Student: The target is an EF-hand domain-containing protein.

Target sequence: MTYAKHNAKRGAKSAAKKYYKHWAESGLGKGNVLMEARGEKIVRQVEIYGTKMVWADEHAHSDDRFLLADQPVSFLDFDEDDEISAREFEAAWKKAREATGYPV

Starting antibody Fv: VH: EVQLVQSGAEVKKPGSSVKVSCKASGYTLNDFVTSWVRQAPGQGLEWMGEIIPASDTTYYAQKFQGRVTITADESTSTAYMELSSLRSEDTAVYYCARAPLLKQSLLQYWGQGTLVTVSS VL: NFMLTQPHSVSESPGKTVTISCTRSSGQISIDDVQWYQQRPGSAPTTVIYRTDDRFSGVPDRFSGSIDSSSNSASLTISGLKTEDEADYYCQSADFSVNEHVFGGGTKLTVL

All structures and binding effects discussed here are computed, not measured.

Numbering each chain sequentially, should leucine in place of light-chain Ile31, with lysine in place of light-chain Asp54, be avoided?

Tutor: Not necessarily; the pair is predicted to be about neutral. Leucine grazes target Lys41 as isoleucine does. Lysine 54 only brushes target Glu58 and His59, so reversing the charge earns no salt bridge there. Contacts appear elsewhere with target Lys5 and Arg10, without evident benefit. The start remains the running best.

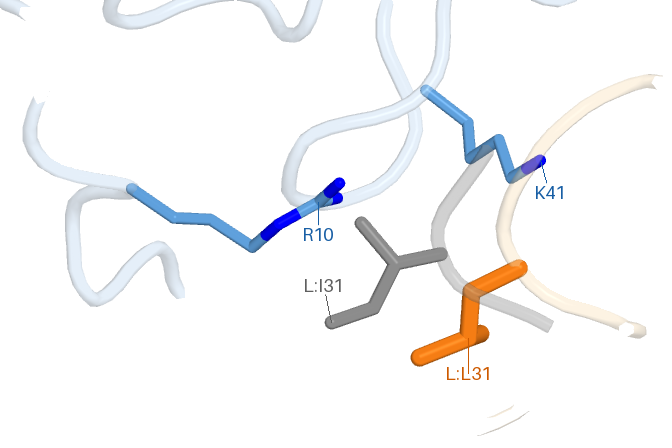
Leucine in place of light-chain Ile31 near target Arg10 and Lys41, with the old side chain gray, the new one orange and target residues blue. The close-ups each come from a single predicted structure, whose polar contacts are dashed; only those that persist from model to model count as bonds in the text.

Student: Is this binder improved by phenylalanine in place of heavy-chain Leu106 and aspartate in place of light-chain Ile31?

Tutor: It appears not; predicted binding worsens greatly. Leu106 lightly touches target Leu67 and Asp70, and Ile31 grazes target Lys41. The mutant has no reliable bound structure, so its contacts are unknown. Either the added bulk or the new charge could be responsible.

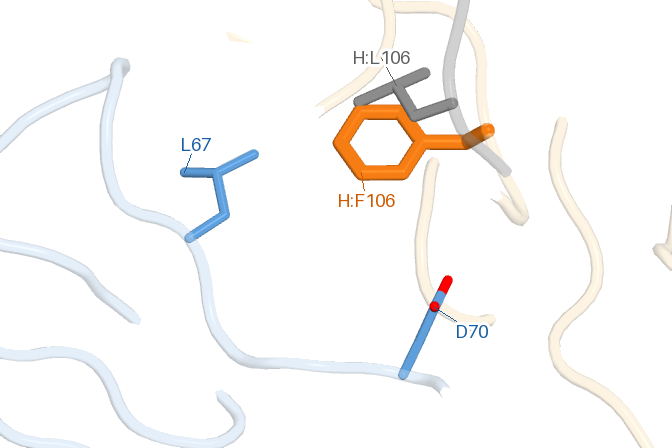
Phenylalanine in place of heavy-chain Leu106, with target Leu67 and Asp70.

Student: What is your best estimate for histidines in place of light-chain Asp33 and Asp54: do they strengthen, weaken or preserve binding?

Tutor: They weaken it sharply, by this estimate. Asp33 lies near target Asp70 and Asp54 brushes target Glu58, so removing like charges might seem helpful. Yet the mutant cannot be placed on the target with confidence, and the old contacts don't explain why.

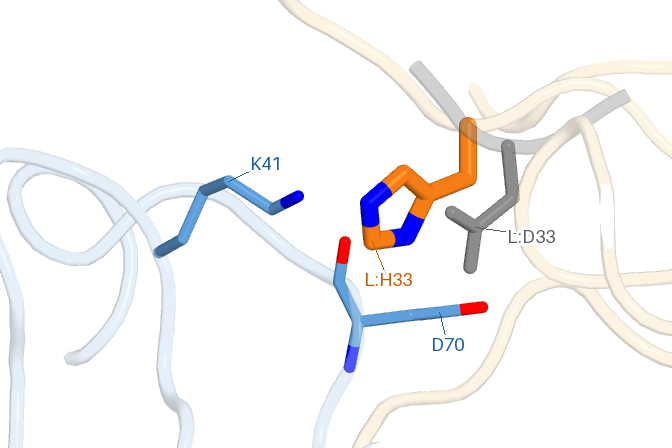
Histidine in place of light-chain Asp33, with target Lys41 and Asp70.

Student: State how arginine in place of heavy-chain Phe32 alters the interaction with the target.

Tutor: The predicted interaction is greatly diminished. Phe32, in CDR-H1, rests against target Arg65. Arginine would trade that aromatic face for a positive charge beside another positive charge. Repulsion is plausible, though the mutant's placement is too uncertain to show it.

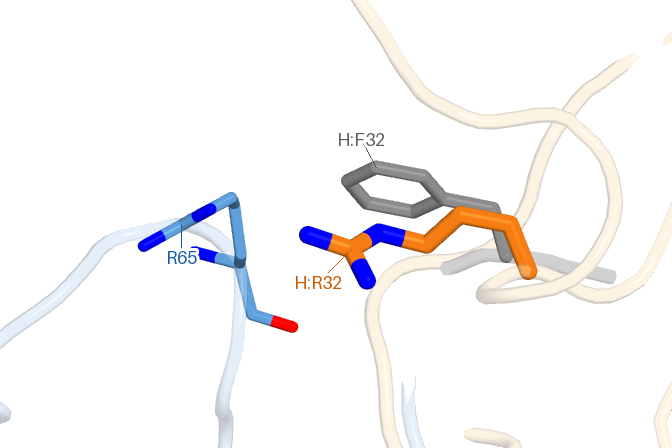
Arginine in place of heavy-chain Phe32, laid onto the earlier design's pose beside target Arg65.

Student: Would arginine in place of heavy-chain Gln104, with asparagine in place of light-chain Asp54, disrupt binding?

Tutor: No, it greatly enhances predicted binding. Position 104, in CDR-H3, keeps its backbone hydrogen bond to target Asp70, and a positive side chain may suit that acidic neighbourhood. In CDR-L2, Asn54 hydrogen-bonds to the backbone of target Glu58, a residue the aspartate only brushes, and removes a negative charge near it. Either mutation could supply the gain. Both carry forward in the new running best.

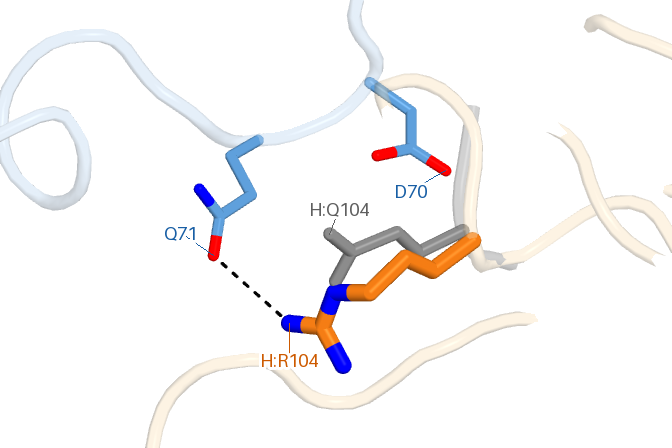
Arginine in place of heavy-chain Gln104, with target Asp70 and Gln71.

Student: Should phenylalanine in place of heavy-chain Leu102, with glycine in place of light-chain Ser97, be avoided?

Tutor: Yes, predicted binding drops steeply. Leu102 sits against target Ala69 and makes a backbone-to-backbone hydrogen bond with target Asp70. Phenylalanine keeps both and reaches target Val33 and Met35, while glycine grazes target Phe75 as serine does. Heavy-chain Lys103 gains a salt bridge to target Asp70, but light-chain Ser30 loses its backbone hydrogen bond to target Lys41. More contact need not mean a better fit: the ring may strain CDR-H3, or glycine may loosen CDR-L3.

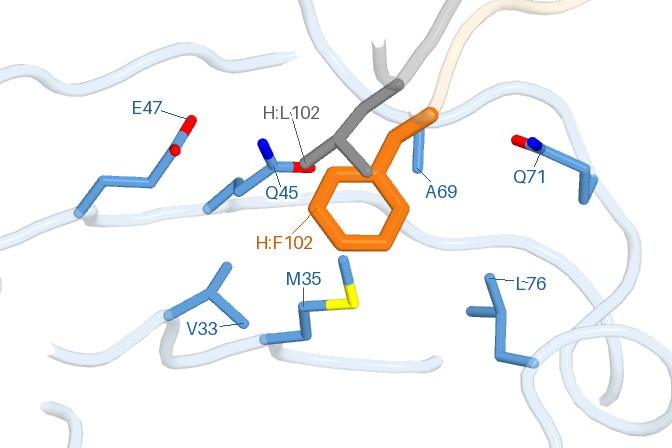
Phenylalanine in place of heavy-chain Leu102, with target residues including Val33, Met35 and Ala69.

Student: Is the binder improved by isoleucine in place of heavy-chain Leu106?

Tutor: It appears not; computed binding is far worse. Leucine makes only glancing contact with target Leu67 and Asp70, yet its isomer leaves no dependable complex. Perhaps this position shapes CDR-H3, and branching next to the backbone disturbs it. A strict shape requirement would also fit the earlier phenylalanine mutant.

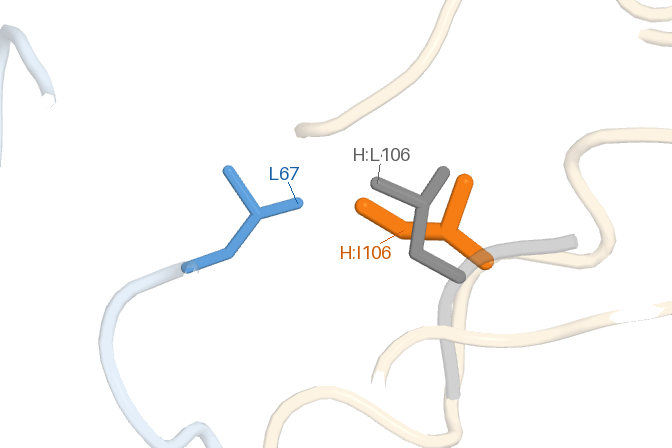
Isoleucine in place of heavy-chain Leu106, with target Leu67.

Student: Could you estimate whether lysine in place of heavy-chain Arg104, with tyrosine in place of light-chain Arg51, strengthens, weakens or preserves binding?

Tutor: Weakens, by this estimate. Lysine retains the backbone hydrogen bond to target Asp70. Arg51, despite lying near target Lys41, forms a salt bridge with target Glu58, bonds to the backbone of target Ile42 and leans on target Leu68. Tyrosine keeps only the Leu68 contact. Again heavy-chain Lys103 gains its salt bridge and light-chain Ser30 loses its hydrogen bond. Losing Arg51's polar contacts is a plausible cause, but neither mutation is tested alone.

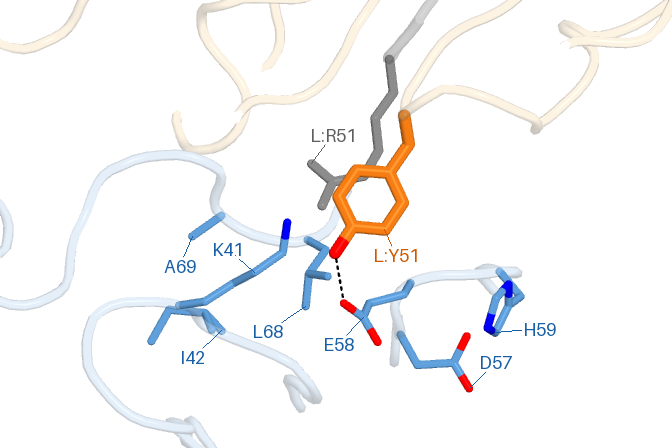
Tyrosine in place of light-chain Arg51, with target residues including Lys41, Ile42, Glu58 and Leu68.

Student: How does phenylalanine in place of light-chain Asp33 alter the interaction?

Tutor: The modelled interaction is severely diminished. In the running best, this CDR-L1 aspartate forms a salt bridge with target Lys41. A bulky, uncharged ring cannot do that, and no trustworthy binding arrangement emerges. Together with the histidine mutant, this suggests that a small acid suits the position.

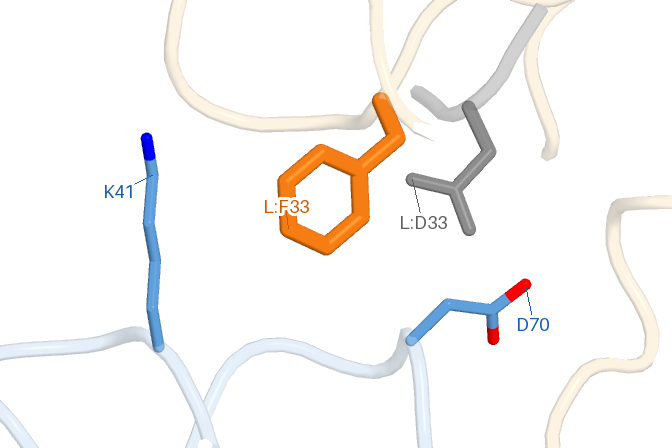
Phenylalanine in place of light-chain Asp33, with target Lys41 and Asp70.

Student: Would asparagine in place of heavy-chain Gln108 disrupt binding?

Tutor: Yes, predicted binding is badly disrupted. Gln108, in CDR-H3, hydrogen-bonds to the backbone of target Asp64. Asparagine, one carbon shorter, apparently cannot reach. Heavy-chain Phe32 and Pro100 also lose their hold on target Arg65 and Leu67. New contacts with target Ser26 and Gln71 do not seem to compensate.

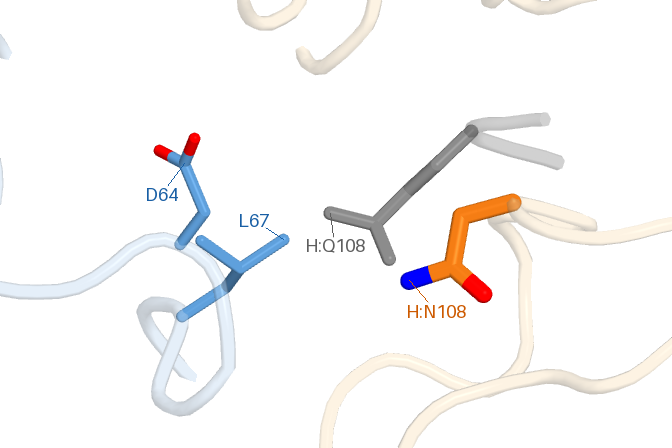
Asparagine in place of heavy-chain Gln108, with target Asp64 and Leu67.

Student: Should serine in place of heavy-chain Lys103 be avoided?

Tutor: No, it boosts predicted binding. Lysine presses against target Leu67 and Asp70, whereas serine only skims those residues and target Leu68. Contacts alone don't explain the gain; a small side chain may let CDR-H3 settle with less crowding. This mutant becomes the running best.

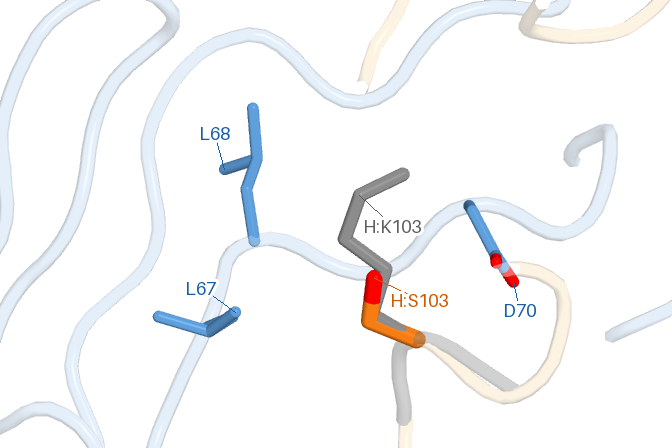
Serine in place of heavy-chain Lys103, with target Leu67, Leu68 and Asp70.

Student: Is this binder improved by glutamine in place of heavy-chain Ser103 and lysine in place of heavy-chain Gln108?

Tutor: It appears not; expected binding falls a long way. Ser103 skims the target loop around Leu67, and Gln108 now only grazes target Asp64 and Leu67. The mutant gives no credible complex to inspect. Restoring a long side chain at 103 could hurt, as could replacing the already sensitive Gln108.

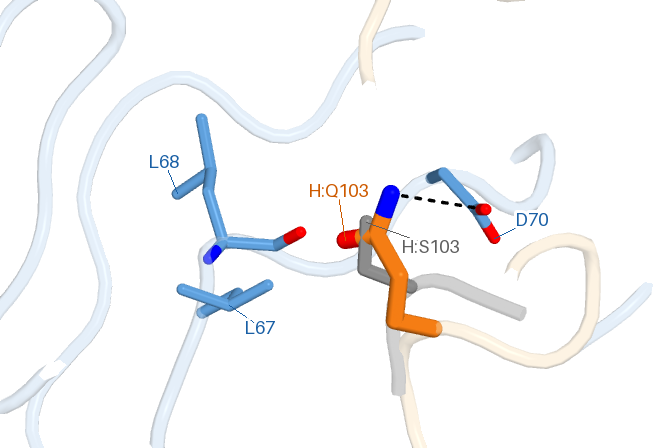
Glutamine in place of heavy-chain Ser103, with target Leu67, Leu68 and Asp70.

Student: By your best estimate, does tyrosine in place of heavy-chain Phe32, with lysine in place of light-chain Phe96, strengthen, weaken or preserve binding?

Tutor: Weakens it greatly, by this estimate. Phe96, in CDR-L3, covers target Asp70, Gln71, Pro72 and Phe75, while Phe32 meets target Arg65. Flexible, charged lysine probably matches the proline and aromatic surface poorly. However, the mutant's bound geometry is unresolved, and tyrosine's extra hydroxyl may also contribute.

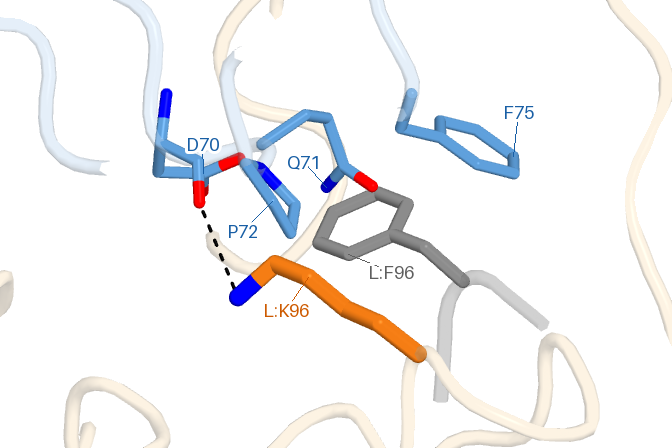
Lysine in place of light-chain Phe96, with target Asp70, Gln71, Pro72 and Phe75.

Student: State how glycine in place of heavy-chain Asp56 and aspartate in place of light-chain Gln28 alter the interaction.

Tutor: They leave the predicted interaction essentially unaltered. Neither position, in CDR-H2 and CDR-L1 respectively, holds a lasting target contact before or after, which probably explains the tolerance. Light-chain Ile31 gains contact with target Pro72, but the running best stays as it is.

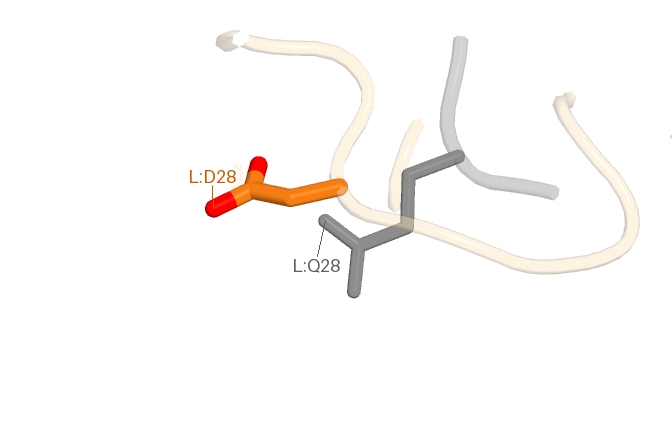
Aspartate in place of light-chain Gln28, with no target residue near enough to draw.

Student: Would leucine in place of heavy-chain Ala54, again with aspartate in place of light-chain Gln28, disrupt binding?

Tutor: No, it enhances computed binding. Alanine in CDR-H2 makes no consistent contact, while the longer leucine lies against target Glu25 and Ser26. Asp28 still does not engage the target. Light-chain Ile31 gains contacts with target Glu40 and Pro72, and light-chain Ser30 loses its backbone bond to target Lys41. Since Asp28 also appears in the preceding neutral pair, leucine's reach is the likelier cause. Both mutations join the running best.

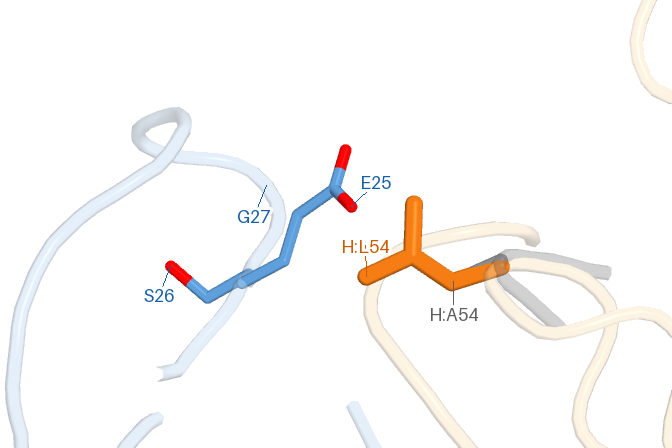
Leucine in place of heavy-chain Ala54, with target Glu25, Ser26 and Gly27.

Student: Should alanine in place of heavy-chain Tyr59 be avoided?

Tutor: Not necessarily; it's roughly neutral in the prediction. This CDR-H2 tyrosine just reaches target Tyr3, and alanine gives up that touch, so the ring seems to contribute little. The mutation is not carried forward.

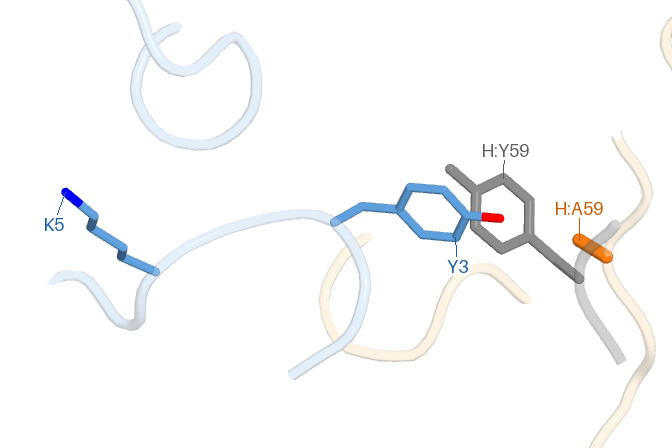
Alanine in place of heavy-chain Tyr59, with target Tyr3 and Lys5.

Student: Which design ranks best overall?

Tutor: The one with heavy-chain Leu54, Ser103 and Arg104 and light-chain Asp28 and Asn54. It is predicted to bind far better than the start, with a confidently modelled interface.

Its sequence: VH: EVQLVQSGAEVKKPGSSVKVSCKASGYTLNDFVTSWVRQAPGQGLEWMGEIIPLSDTTYYAQKFQGRVTITADESTSTAYMELSSLRSEDTAVYYCARAPLLSRSLLQYWGQGTLVTVSS VL: NFMLTQPHSVSESPGKTVTISCTRSSGDISIDDVQWYQQRPGSAPTTVIYRTDNRFSGVPDRFSGSIDSSSNSASLTISGLKTEDEADYYCQSADFSVNEHVFGGGTKLTVL

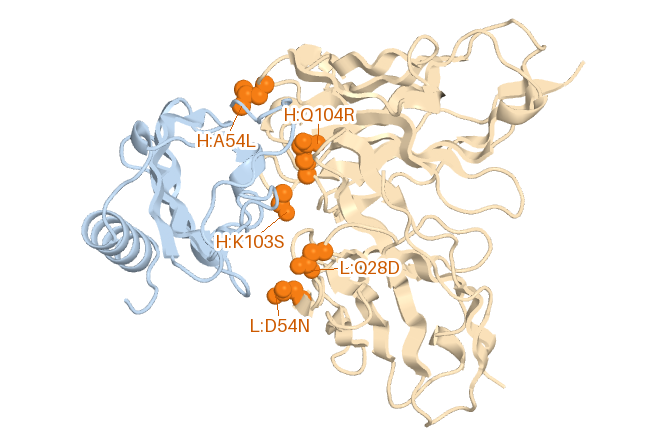
The whole final complex, with the target pale blue, the binder pale orange and side chains that differ from the start as orange spheres.

Student: What does this target want from a binder?

Tutor: The predictions favor a grip on the target loop around Asp70. Heavy-chain Leu102, Arg104 and Ser105 hydrogen-bond to that residue through their backbones, and the serine adds its hydroxyl. Nonpolar side chains flank them: heavy-chain Phe32 on target Arg65, heavy-chain Pro100 on target Leu67, and light-chain Phe96 on target Pro72 and Phe75.

In the light chain, they favor an acid at 33 for target Lys41, and Arg51 and Asn54 for target Glu58, although Asn54's benefit is seen only together with heavy-chain Arg104. In the heavy chain, they favor a small residue at 103 and probably leucine at 54, reaching target Glu25 and Ser26.

They argue against arginine at heavy-chain 32, a bulky ring at light-chain 33, and even conservative changes to heavy-chain Leu106 or Gln108. Phenylalanine at heavy-chain 102, tyrosine at light-chain 51 and lysine at light-chain 96 also look unfavorable, though each appears only in a pair. Heavy-chain 56 and 59 and light-chain 28 seem to leave room for variation.